User: The target is a PRC-barrel domain-containing protein from Methanobrevibacter: MDMNDFLDMEVIDKEGQSIGKVDTVEFNEETGTINKIVIKLDKGIFSRAKETITFDQIKNIKDVVLLNIIVDMDK

The starting antibody Fv is: VH: QVQLVQSGAEVKKPGASVKVSCKASGYTFEHRQHHWVRQAPGQGLEWMGWIVPVFGNTNYAQKVQGRVTMTADTSTSTAYMDLRSLRSDDTAVYYCARIAFPNALDVWGQGTTVTVSS VL: DIVMTQTPLSLSVTPGQPASISCKSSQSLLHSNGKTYLYWYLQKPGQPPQLLIYEVSNRFSGVPDRFSGSGSGTDFTLKISRVEAEDVGIYYCMQLRRHSATFGQGTKVEIK

Computed backbone of the complex, before any changes:
């Protein structure tokens, strides 16, 4: 899977709710590793809300990014 | 192609149990919320609950809480709904359906007729 | 629990004429995330339900443009601009706001 496939991938929380899409990643420049994933939350047309997800919060990645946490979309 | 295929019709006596299966294909089964919905003869749709297969977490409708167990086998991509202590008013067609973007029940199984009669 | 009330429960329509179905919820379906979790399904005779409209007004893939949804808060409407023979069946509104689903009673649409 390349970065183009990963960006804009659907993100699903532990309860199976679609919460948004992968917006960008944050690199650790010293190790060359991706530390965090930034999710653009699906909160209406005018919302620009984002959530930062660490890799320990990801269950796995296949055709979607599945989180092992519940994201509170009520905020 | 995304598809849900359910087990065949069942005839049961009051007090028995029934276990309906729902086999998925064409998507990552274990990631998606799977719902069970039933429809008594001549009646509307009644939601029963959902499961997220990979975690095994569930949410059941209050009317069936305590009598229903939903499980999944991720190795066979199959969801199960087990309804216990059957009554005649549990006679219905039982459907499974998955959630997909945009948080909708977009694909449904063909339904499983369960008849509970003495 | 959120109660969904549909009206009418039955419609008999001359082919080519419009149909309109109302759905009212006991609580607002507008989520704090700005989305409204209201859906419309059609159950054709002998078939499982099929998705028509998601999030109030968006047609699902393959749904003809003669179907339209509207509404907000607690009051929602499904319209069929010109009813065709293939549109016969039972129409359900559904909410999915609080991790559970509730269906309306259904509206049976028949052709005269």
């Amino acid at each position: 899977m390349d970065m183009n496939d990963f960006l804009d991938m659907e993100v699903i929380d532990k309860e199976g709710q679609s919460i948004g899409k992968v917006d960008t990643v944050e690199f650790n420049e010293e190790t060359g590793t991706i530390n965090k994933i930034v999710i653009k939350l699906d909160k209406g047309i005018f919302s620009r809300a984002k959530e930062t997800i660490t890799f320990d919060q990801i269950k796995n990645i296949k055709d979607v990014v599945l989180l092992n946490i519940i994201v509170d979309m009520d905020k | 192609q995304v598809q849900l295929v359910q087990s065949g019709a069942e005839v049961k006596k009051p007090g028995a149990s029934v276990k309906v299966s729902c086999k998925a294909s064409g998507y990552t089964f274990e990631h998606r919320q799977h719902h069970w919905v039933r429809q008594a003869p001549g009646q509307g749709l009644e939601w029963m609950g959902w499961i997220v297969p990979v975690f095994g977490n569930t949410n059941y409708a209050q009317k069936v809480q305590g009598r229903v167990t939903m499980t999944a086998d991720t190795s066979t991509s199959t969801a199960y709904m087990d309804l216990r202590s059957l009554r005649s008013d549990d006679t219905a067609v039982y459907y499974c359906a998955r959630i997909a973007f945009p948080n909708a029940l977009d694909v449904w199984g063909q339904g499983t007729t369960v008849t509970v009669s003495s | 629990d959120i109660v969904m009330t549909q009206t009418p429960l039955s419609l008999s329509v001359t082919p080519g004429q419009p149909a309109s179905i109302s759905c009212k919820s006991s609580q607002s379906l507008l989520h704090s995330n700005g989305k409204t979790y209201l859906y419309w399904y059609l159950q054709k005779p002998g078939q499982p339900p099929q998705l028509l409209i998601y999030e109030v007004s968006n047609r699902f893939s393959g749904v003809p443009d003669r179907f339209s949804g509207s509404g907000s808060g607690t009051d929602f409407t499904l319209k069929i601009s010109r009813v065709e023979a293939e549109d016969v069946g039972i129409y359900y509104c559904m909410q999915l706001r609080r991790h559970s689903a509730t269906f309306g009673q259904g509206t049976k649409v028949e052709i005269k």

Where is the site?

Expert: It centres on the target's Glu10 to Lys21, flanked by its Asp42 to Gly44 loop and parts of Lys59 to Asp74. All structures and binding effects here come from computation, not measurement. Antibody residues carry HC (heavy chain) or LC (light chain) and are numbered sequentially along each chain; unlabelled residues are the target's. Each variant is compared with the template, the best design so far.

User: What do HC p.Arg32Tyr and HC p.Phe101Leu do?

Expert: They give a large predicted loss. In the template, HC Arg32 forms a salt bridge with Glu10 and rests against Ile12, while HC Phe101 also touches Glu10. Tyrosine cannot supply that charge, but the variant has no reliable docking to confirm a cause.

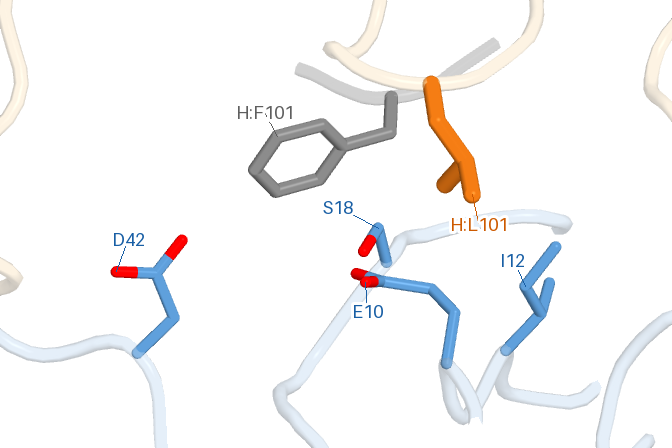
HC p.Phe101Leu near Glu10 and Ile12, with the old side chain gray, the new one orange and target residues blue. These views use one predicted model apiece and draw its polar contacts as dashes; the text follows the consensus of the predictions, so the two can differ.

User: And HC p.Phe101Tyr with LC p.Ser32Ile?

Expert: This variant is predicted to bind more tightly and becomes the template. HC Tyr101 keeps the Glu10 contact and reaches Lys21, a polar setting that may suit its hydroxyl. LC Ile32 touches Asp74 without serine's hydrogen bonds, and LC Arg98 gains salt bridges to Asp13 and Glu15. Neither mutation can be credited alone.

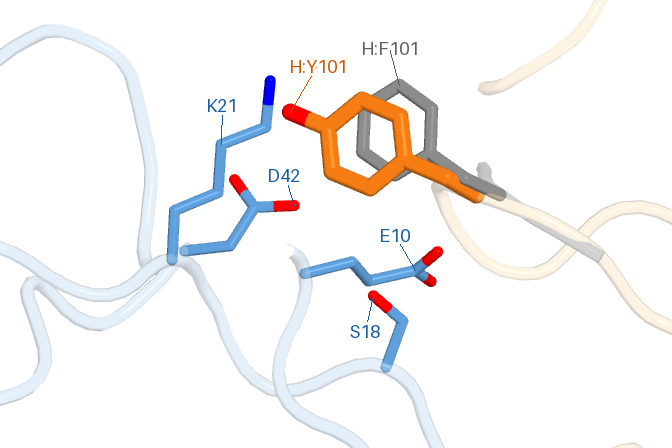
HC p.Phe101Tyr beside Glu10 and Lys21.

User: What about HC p.Phe55Ser with HC p.Asn103Ser?

Expert: The modelled interaction gets much weaker, and the antibody's placement becomes uncertain. HC Phe55 normally nestles among Lys14, Lys59, Leu66 and Asn68, and HC Asn103 hydrogen-bonds to the Ser18 backbone. Serine may be too small for either job.

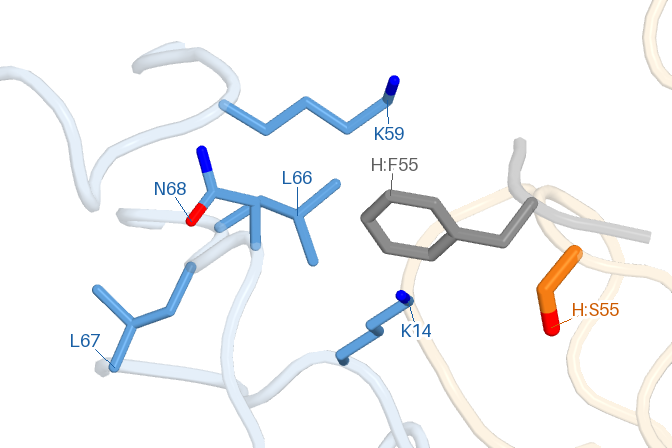
HC p.Phe55Ser among Lys14, Lys59, Leu66 and Asn68.

User: HC p.Glu30Arg with HC p.Phe55Leu?

Expert: The predicted loss is large, with no dependable structure. HC Glu30 pairs with Lys62 in the template, so arginine could turn attraction into repulsion. Leucine keeps HC position 55 hydrophobic but lacks the ring's broad face.

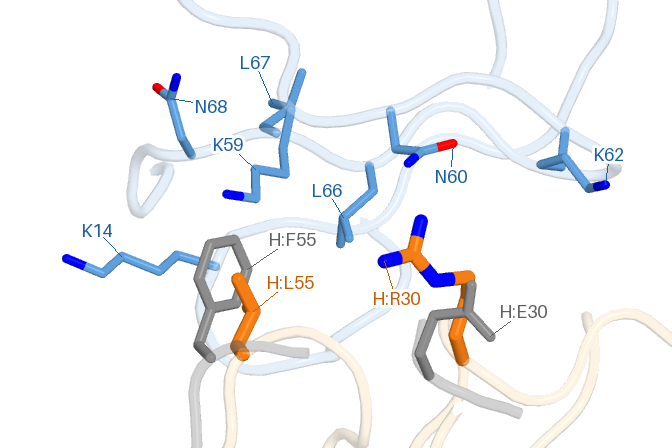
HC p.Phe55Leu and HC p.Glu30Arg with Lys59, Lys62 and Leu66.

User: How do LC p.Ile32Ser and LC p.Asn33His fare?

Expert: They bring a large predicted gain, and both carry forward. Restoring LC Ser32 recovers hydrogen bonds to Asp74. Where LC Asn33 only touches Lys43, LC His33 also lies against Met73 and Asp74 and hydrogen-bonds to Asp74 and the Gly44 backbone. Together they appear to fasten this antibody loop across two target loops.

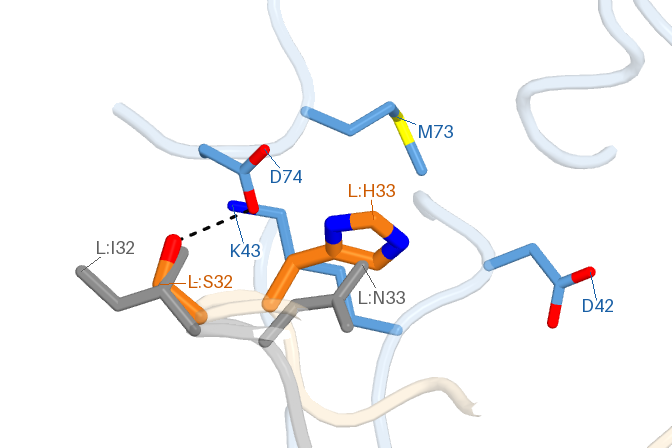
LC p.Asn33His and LC p.Ile32Ser near Lys43, Met73 and Asp74.

User: HC p.His31Val with HC p.Tyr101Glu?

Expert: Predicted binding is essentially unchanged, so the template stays. HC Val31 keeps Val64 and Leu66 but gives up histidine's Asn60 hydrogen bond and Lys62 contact. HC Glu101 gains a salt bridge to Lys21 while sitting near the like charge of Glu10, so the effects may cancel.

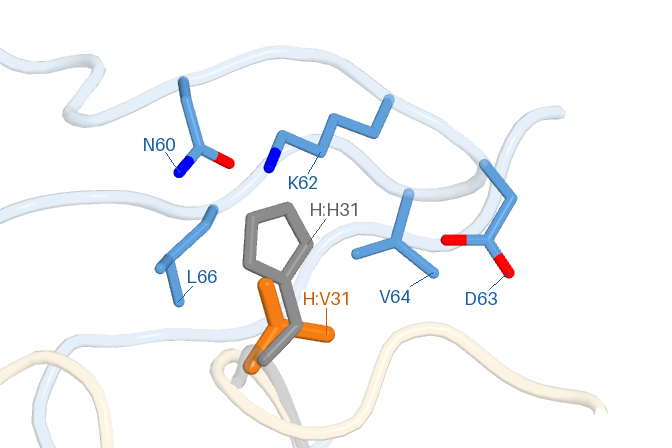
HC p.His31Val near Asn60, Val64 and Leu66.

User: What happens with HC p.Ile99Gln and LC p.His33Asn?

Expert: The variant is predicted to bind much more weakly. HC position 99 goes from grazing Gly16 to hydrogen-bonding with Gln17, but LC Asn33 retains only Met73 from histidine's network. The lost links to Lys43, Gly44 and Asp74 probably outweigh the new bond.

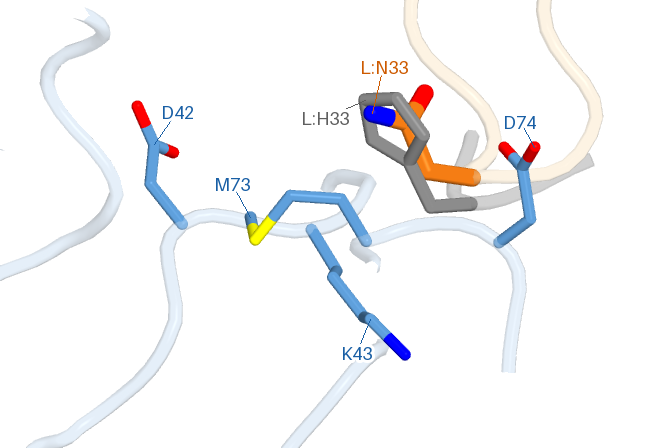
LC p.His33Asn with Lys43, Met73 and Asp74.

User: HC p.Arg32Ile with HC p.Tyr101Phe?

Expert: A large predicted loss follows. HC Ile32 loses the Glu10 salt bridge and only brushes Ile12 and Gly16, while HC Phe101 no longer reaches Lys21. Both remove polar groups from a charged patch, which may explain the result.

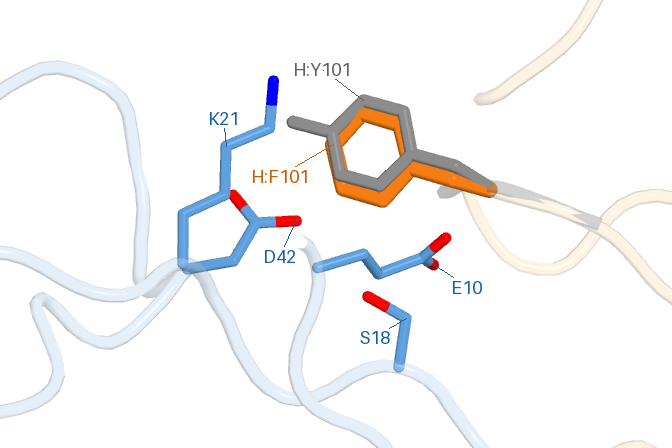
HC p.Tyr101Phe beside Glu10 and Lys21.

User: And HC p.Val52Tyr with HC p.Asn57His?

Expert: The modelled interaction gets far weaker. HC Tyr52 extends valine's Glu15 contact to Lys14, Gly16 and the Asp13 backbone. However, HC His57 loses asparagine's hydrogen bond to the Lys14 backbone, HC Trp50 leaves Glu15, and HC Phe55 leaves Asn68. The added bulk may displace useful neighbours.

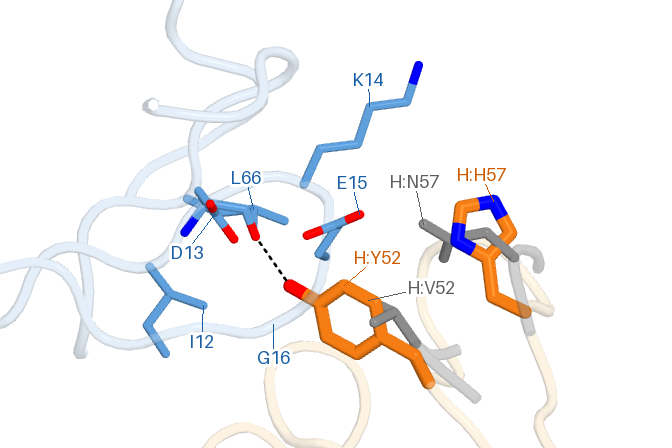
HC p.Val52Tyr and HC p.Asn57His along Asp13 to Gly16.

User: HC p.His31Asp with LC p.His31Gln?

Expert: This is a predicted gain, and both join the template. HC Asp31 keeps the Asn60 hydrogen bond and the Val64 and Leu66 contacts, though not Lys62. LC Gln31, like histidine, only grazes Asp74, and HC Thr28 adds a backbone hydrogen bond to Asp63. These small shifts do not clearly explain the gain.

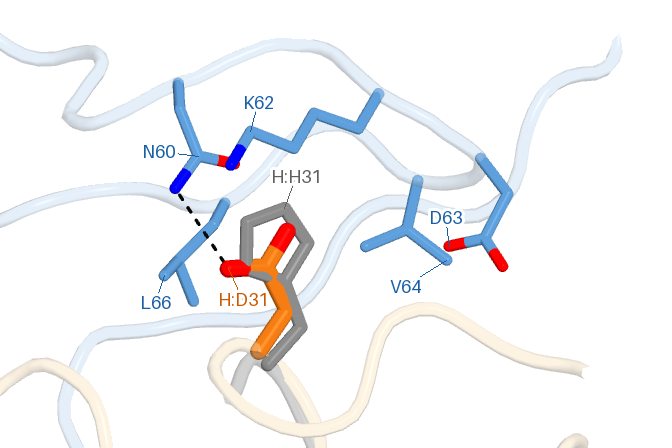
HC p.His31Asp near Asn60, Lys62, Val64 and Leu66.

User: What about HC p.Phe55Arg with LC p.Arg98Trp?

Expert: Binding is predicted to be much weaker, with no trustworthy arrangement. The template's LC Arg98 pairs with Asp13 and Glu15, touches Gln17 and hydrogen-bonds to the Val71 backbone. Tryptophan lacks its charge, while HC Arg55 would bring positive charge near Lys14 and Lys59.

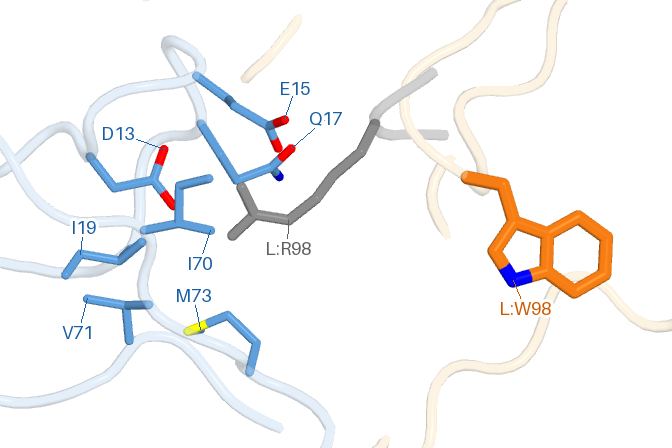
LC p.Arg98Trp, overlaid on the template's pose, near Asp13, Glu15 and Val71.

User: LC p.Gln31Val with LC p.Lys35Asn?

Expert: The modelled interaction gets weaker. LC position 31 still hardly meets Asp74. LC Asn35 trades the Asp42 salt bridge for hydrogen bonds to the Asp42 and Gly44 backbones, apparently a poor exchange, and LC Ser32 and LC His33 lose backbone bonds.

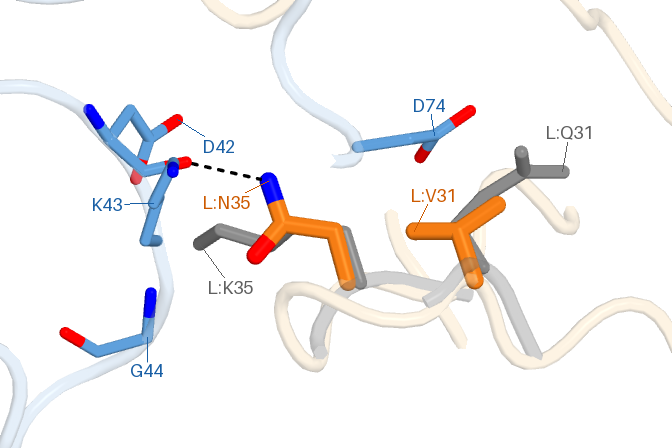
LC p.Lys35Asn and LC p.Gln31Val with Asp42, Gly44 and Asp74.

User: HC p.Asn103Leu with LC p.Lys35Trp?

Expert: They cause a large predicted loss. HC Leu103 touches Gln17 but drops the hydrogen bond to Ser18. LC Trp35 still lies against Asp42 and Lys43, with a bond to the Asp42 backbone replacing the salt bridge. Hydrophobic bulk seems a weak substitute for these polar pairings.

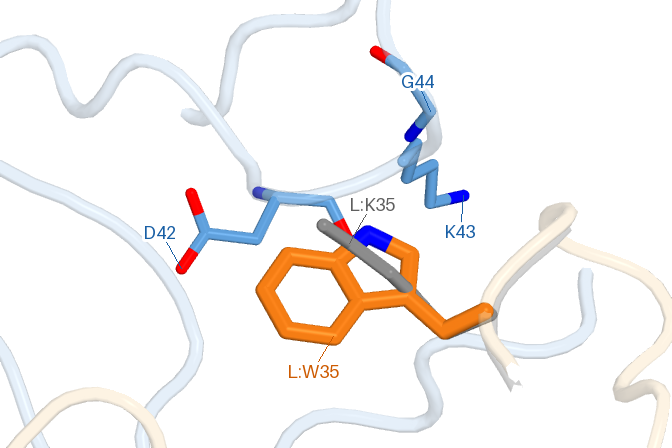
LC p.Lys35Trp beside Asp42, Lys43 and Gly44.

User: How about LC p.Lys35Asp and LC p.Arg98Tyr?

Expert: This variant is predicted to bind far more weakly. LC Asp35 scarcely reaches Asp42, and LC Tyr98 makes no lasting contact. Their salt bridges to Asp42, Asp13 and Glu15 are gone, suggesting that these acids need positive partners.

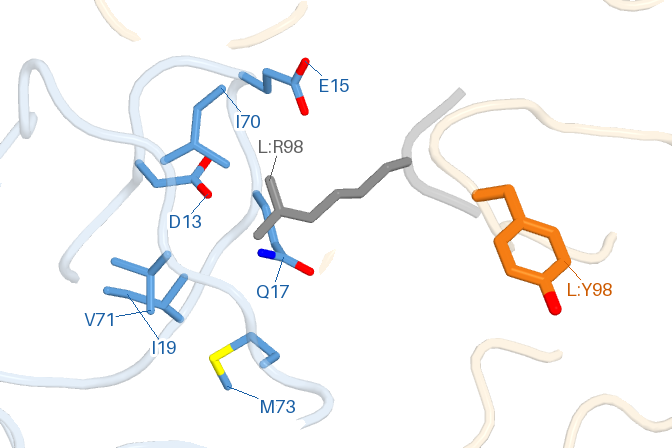
LC p.Arg98Tyr near Asp13, Glu15 and Gln17.

User: HC p.Pro102Gln with LC p.Ser32Thr?

Expert: The result is a predicted loss. HC Gln102 skims Asp42, where proline has no stable contact. LC Thr32 keeps its backbone bond to Asp74 but loses the side-chain bond despite having a hydroxyl. Its branching may spoil the geometry, or removing proline may loosen the HC loop.

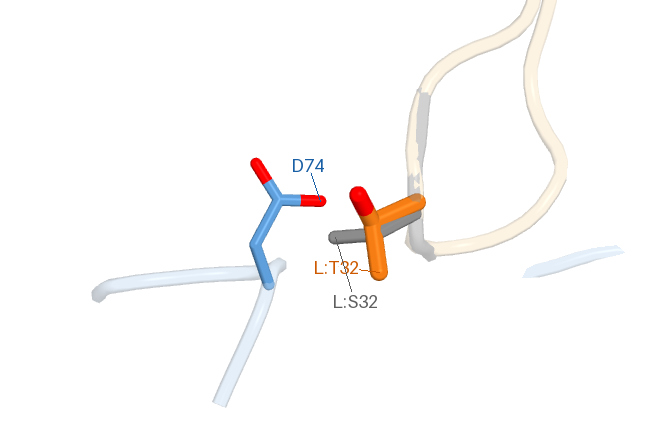
LC p.Ser32Thr beside Asp74.

User: HC p.Asp31Trp with HC p.Phe55His?

Expert: The modelled interaction weakens sharply, and no convincing complex emerges. Tryptophan may crowd the spot where HC Asp31 meets Asn60, Val64 and Leu66. HC His55 offers a smaller, more polar ring than the phenylalanine that covers Leu66.

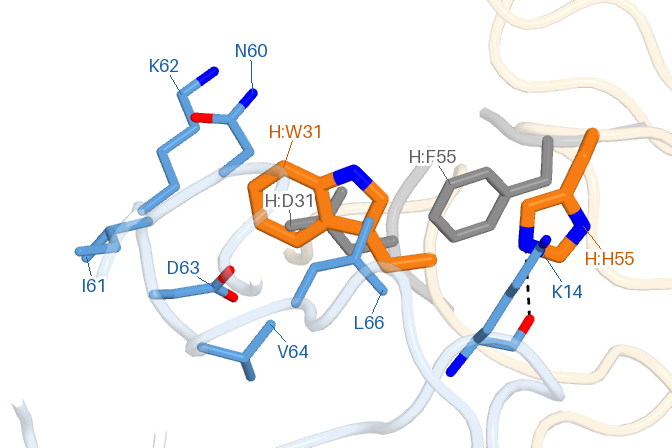
HC p.Asp31Trp and HC p.Phe55His near Lys14, Asn60, Val64 and Leu66.

User: What do HC p.Tyr101Arg and LC p.His33Arg do?

Expert: The variant is predicted to bind more weakly. HC Arg101 gains a salt bridge to Asp42, but LC Lys35 loses its own. LC Arg33 swaps histidine's network for a bond to the Lys75 backbone. The arginines also sit near Lys21 and Lys43, respectively, so repulsion may contribute.

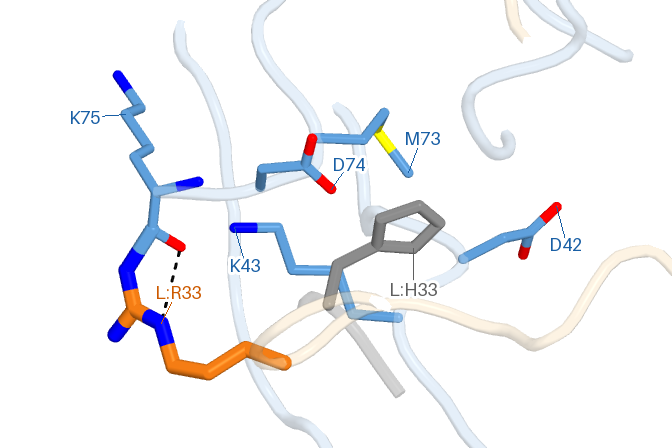
LC p.His33Arg near Lys43, Asp74 and Lys75.

User: HC p.Tyr27His with LC p.Tyr37Asn?

Expert: They give a predicted loss. The tyrosines only brush Asp63 and Gln17, respectively, and neither replacement holds a contact. HC Thr28 and LC Ser32 lose backbone bonds to Asp63 and Asp74, so the rings may help position their loops.

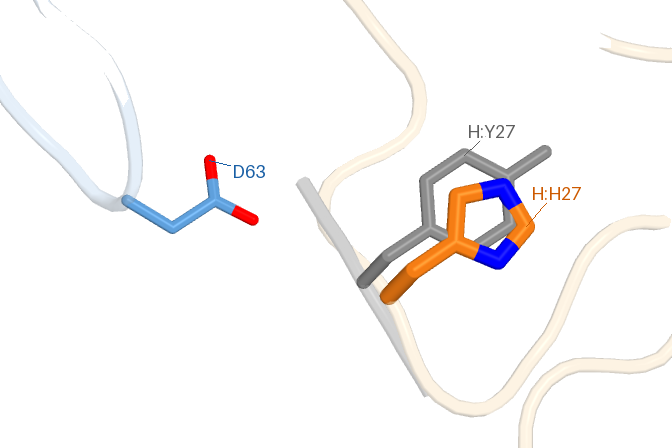
HC p.Tyr27His beside Asp63.

User: Which design is best overall?

Expert: The template carrying HC p.His31Asp, HC p.Phe101Tyr, LC p.His31Gln and LC p.Asn33His, which is predicted to bind much more tightly than the start: VH: QVQLVQSGAEVKKPGASVKVSCKASGYTFEDRQHHWVRQAPGQGLEWMGWIVPVFGNTNYAQKVQGRVTMTADTSTSTAYMDLRSLRSDDTAVYYCARIAYPNALDVWGQGTTVTVSS VL: DIVMTQTPLSLSVTPGQPASISCKSSQSLLQSHGKTYLYWYLQKPGQPPQLLIYEVSNRFSGVPDRFSGSGSGTDFTLKISRVEAEDVGIYYCMQLRRHSATFGQGTKVEIK

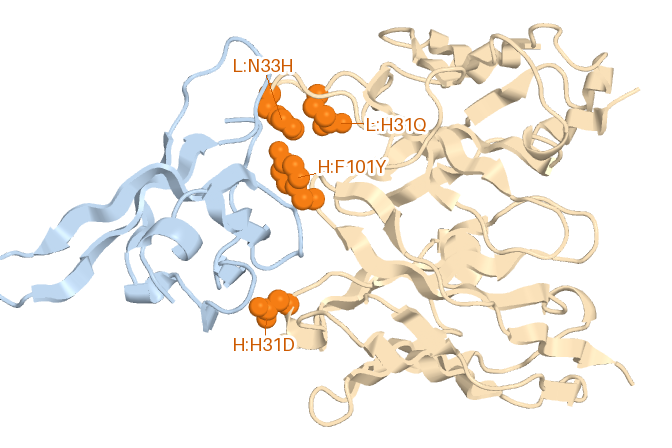
The final complex, with the target pale blue, the antibody pale orange and side chains that differ from the start as orange spheres.

User: What does this target want from a binder?

Expert: Because the mutations come in pairs, individual roles are inferred. The predictions favor matched charges: HC Arg32 at Glu10, LC Lys35 at Asp42, LC Arg98 at Asp13 and Glu15, and HC Glu30 at Lys62. They favor hydrogen bonding from LC Ser32 and LC His33 to Asp74, and from HC Asn57 and HC Asn103 to the target backbone. They also favor a compact residue such as HC Asp31, a polar ring at HC Tyr101, and keeping HC Phe55 against Leu66, since every variant replacing it loses reliable docking.

They argue against removing those charges, placing arginine beside target lysines, adding large rings at HC positions 31 and 52, and trading polar pairings for hydrophobic bulk.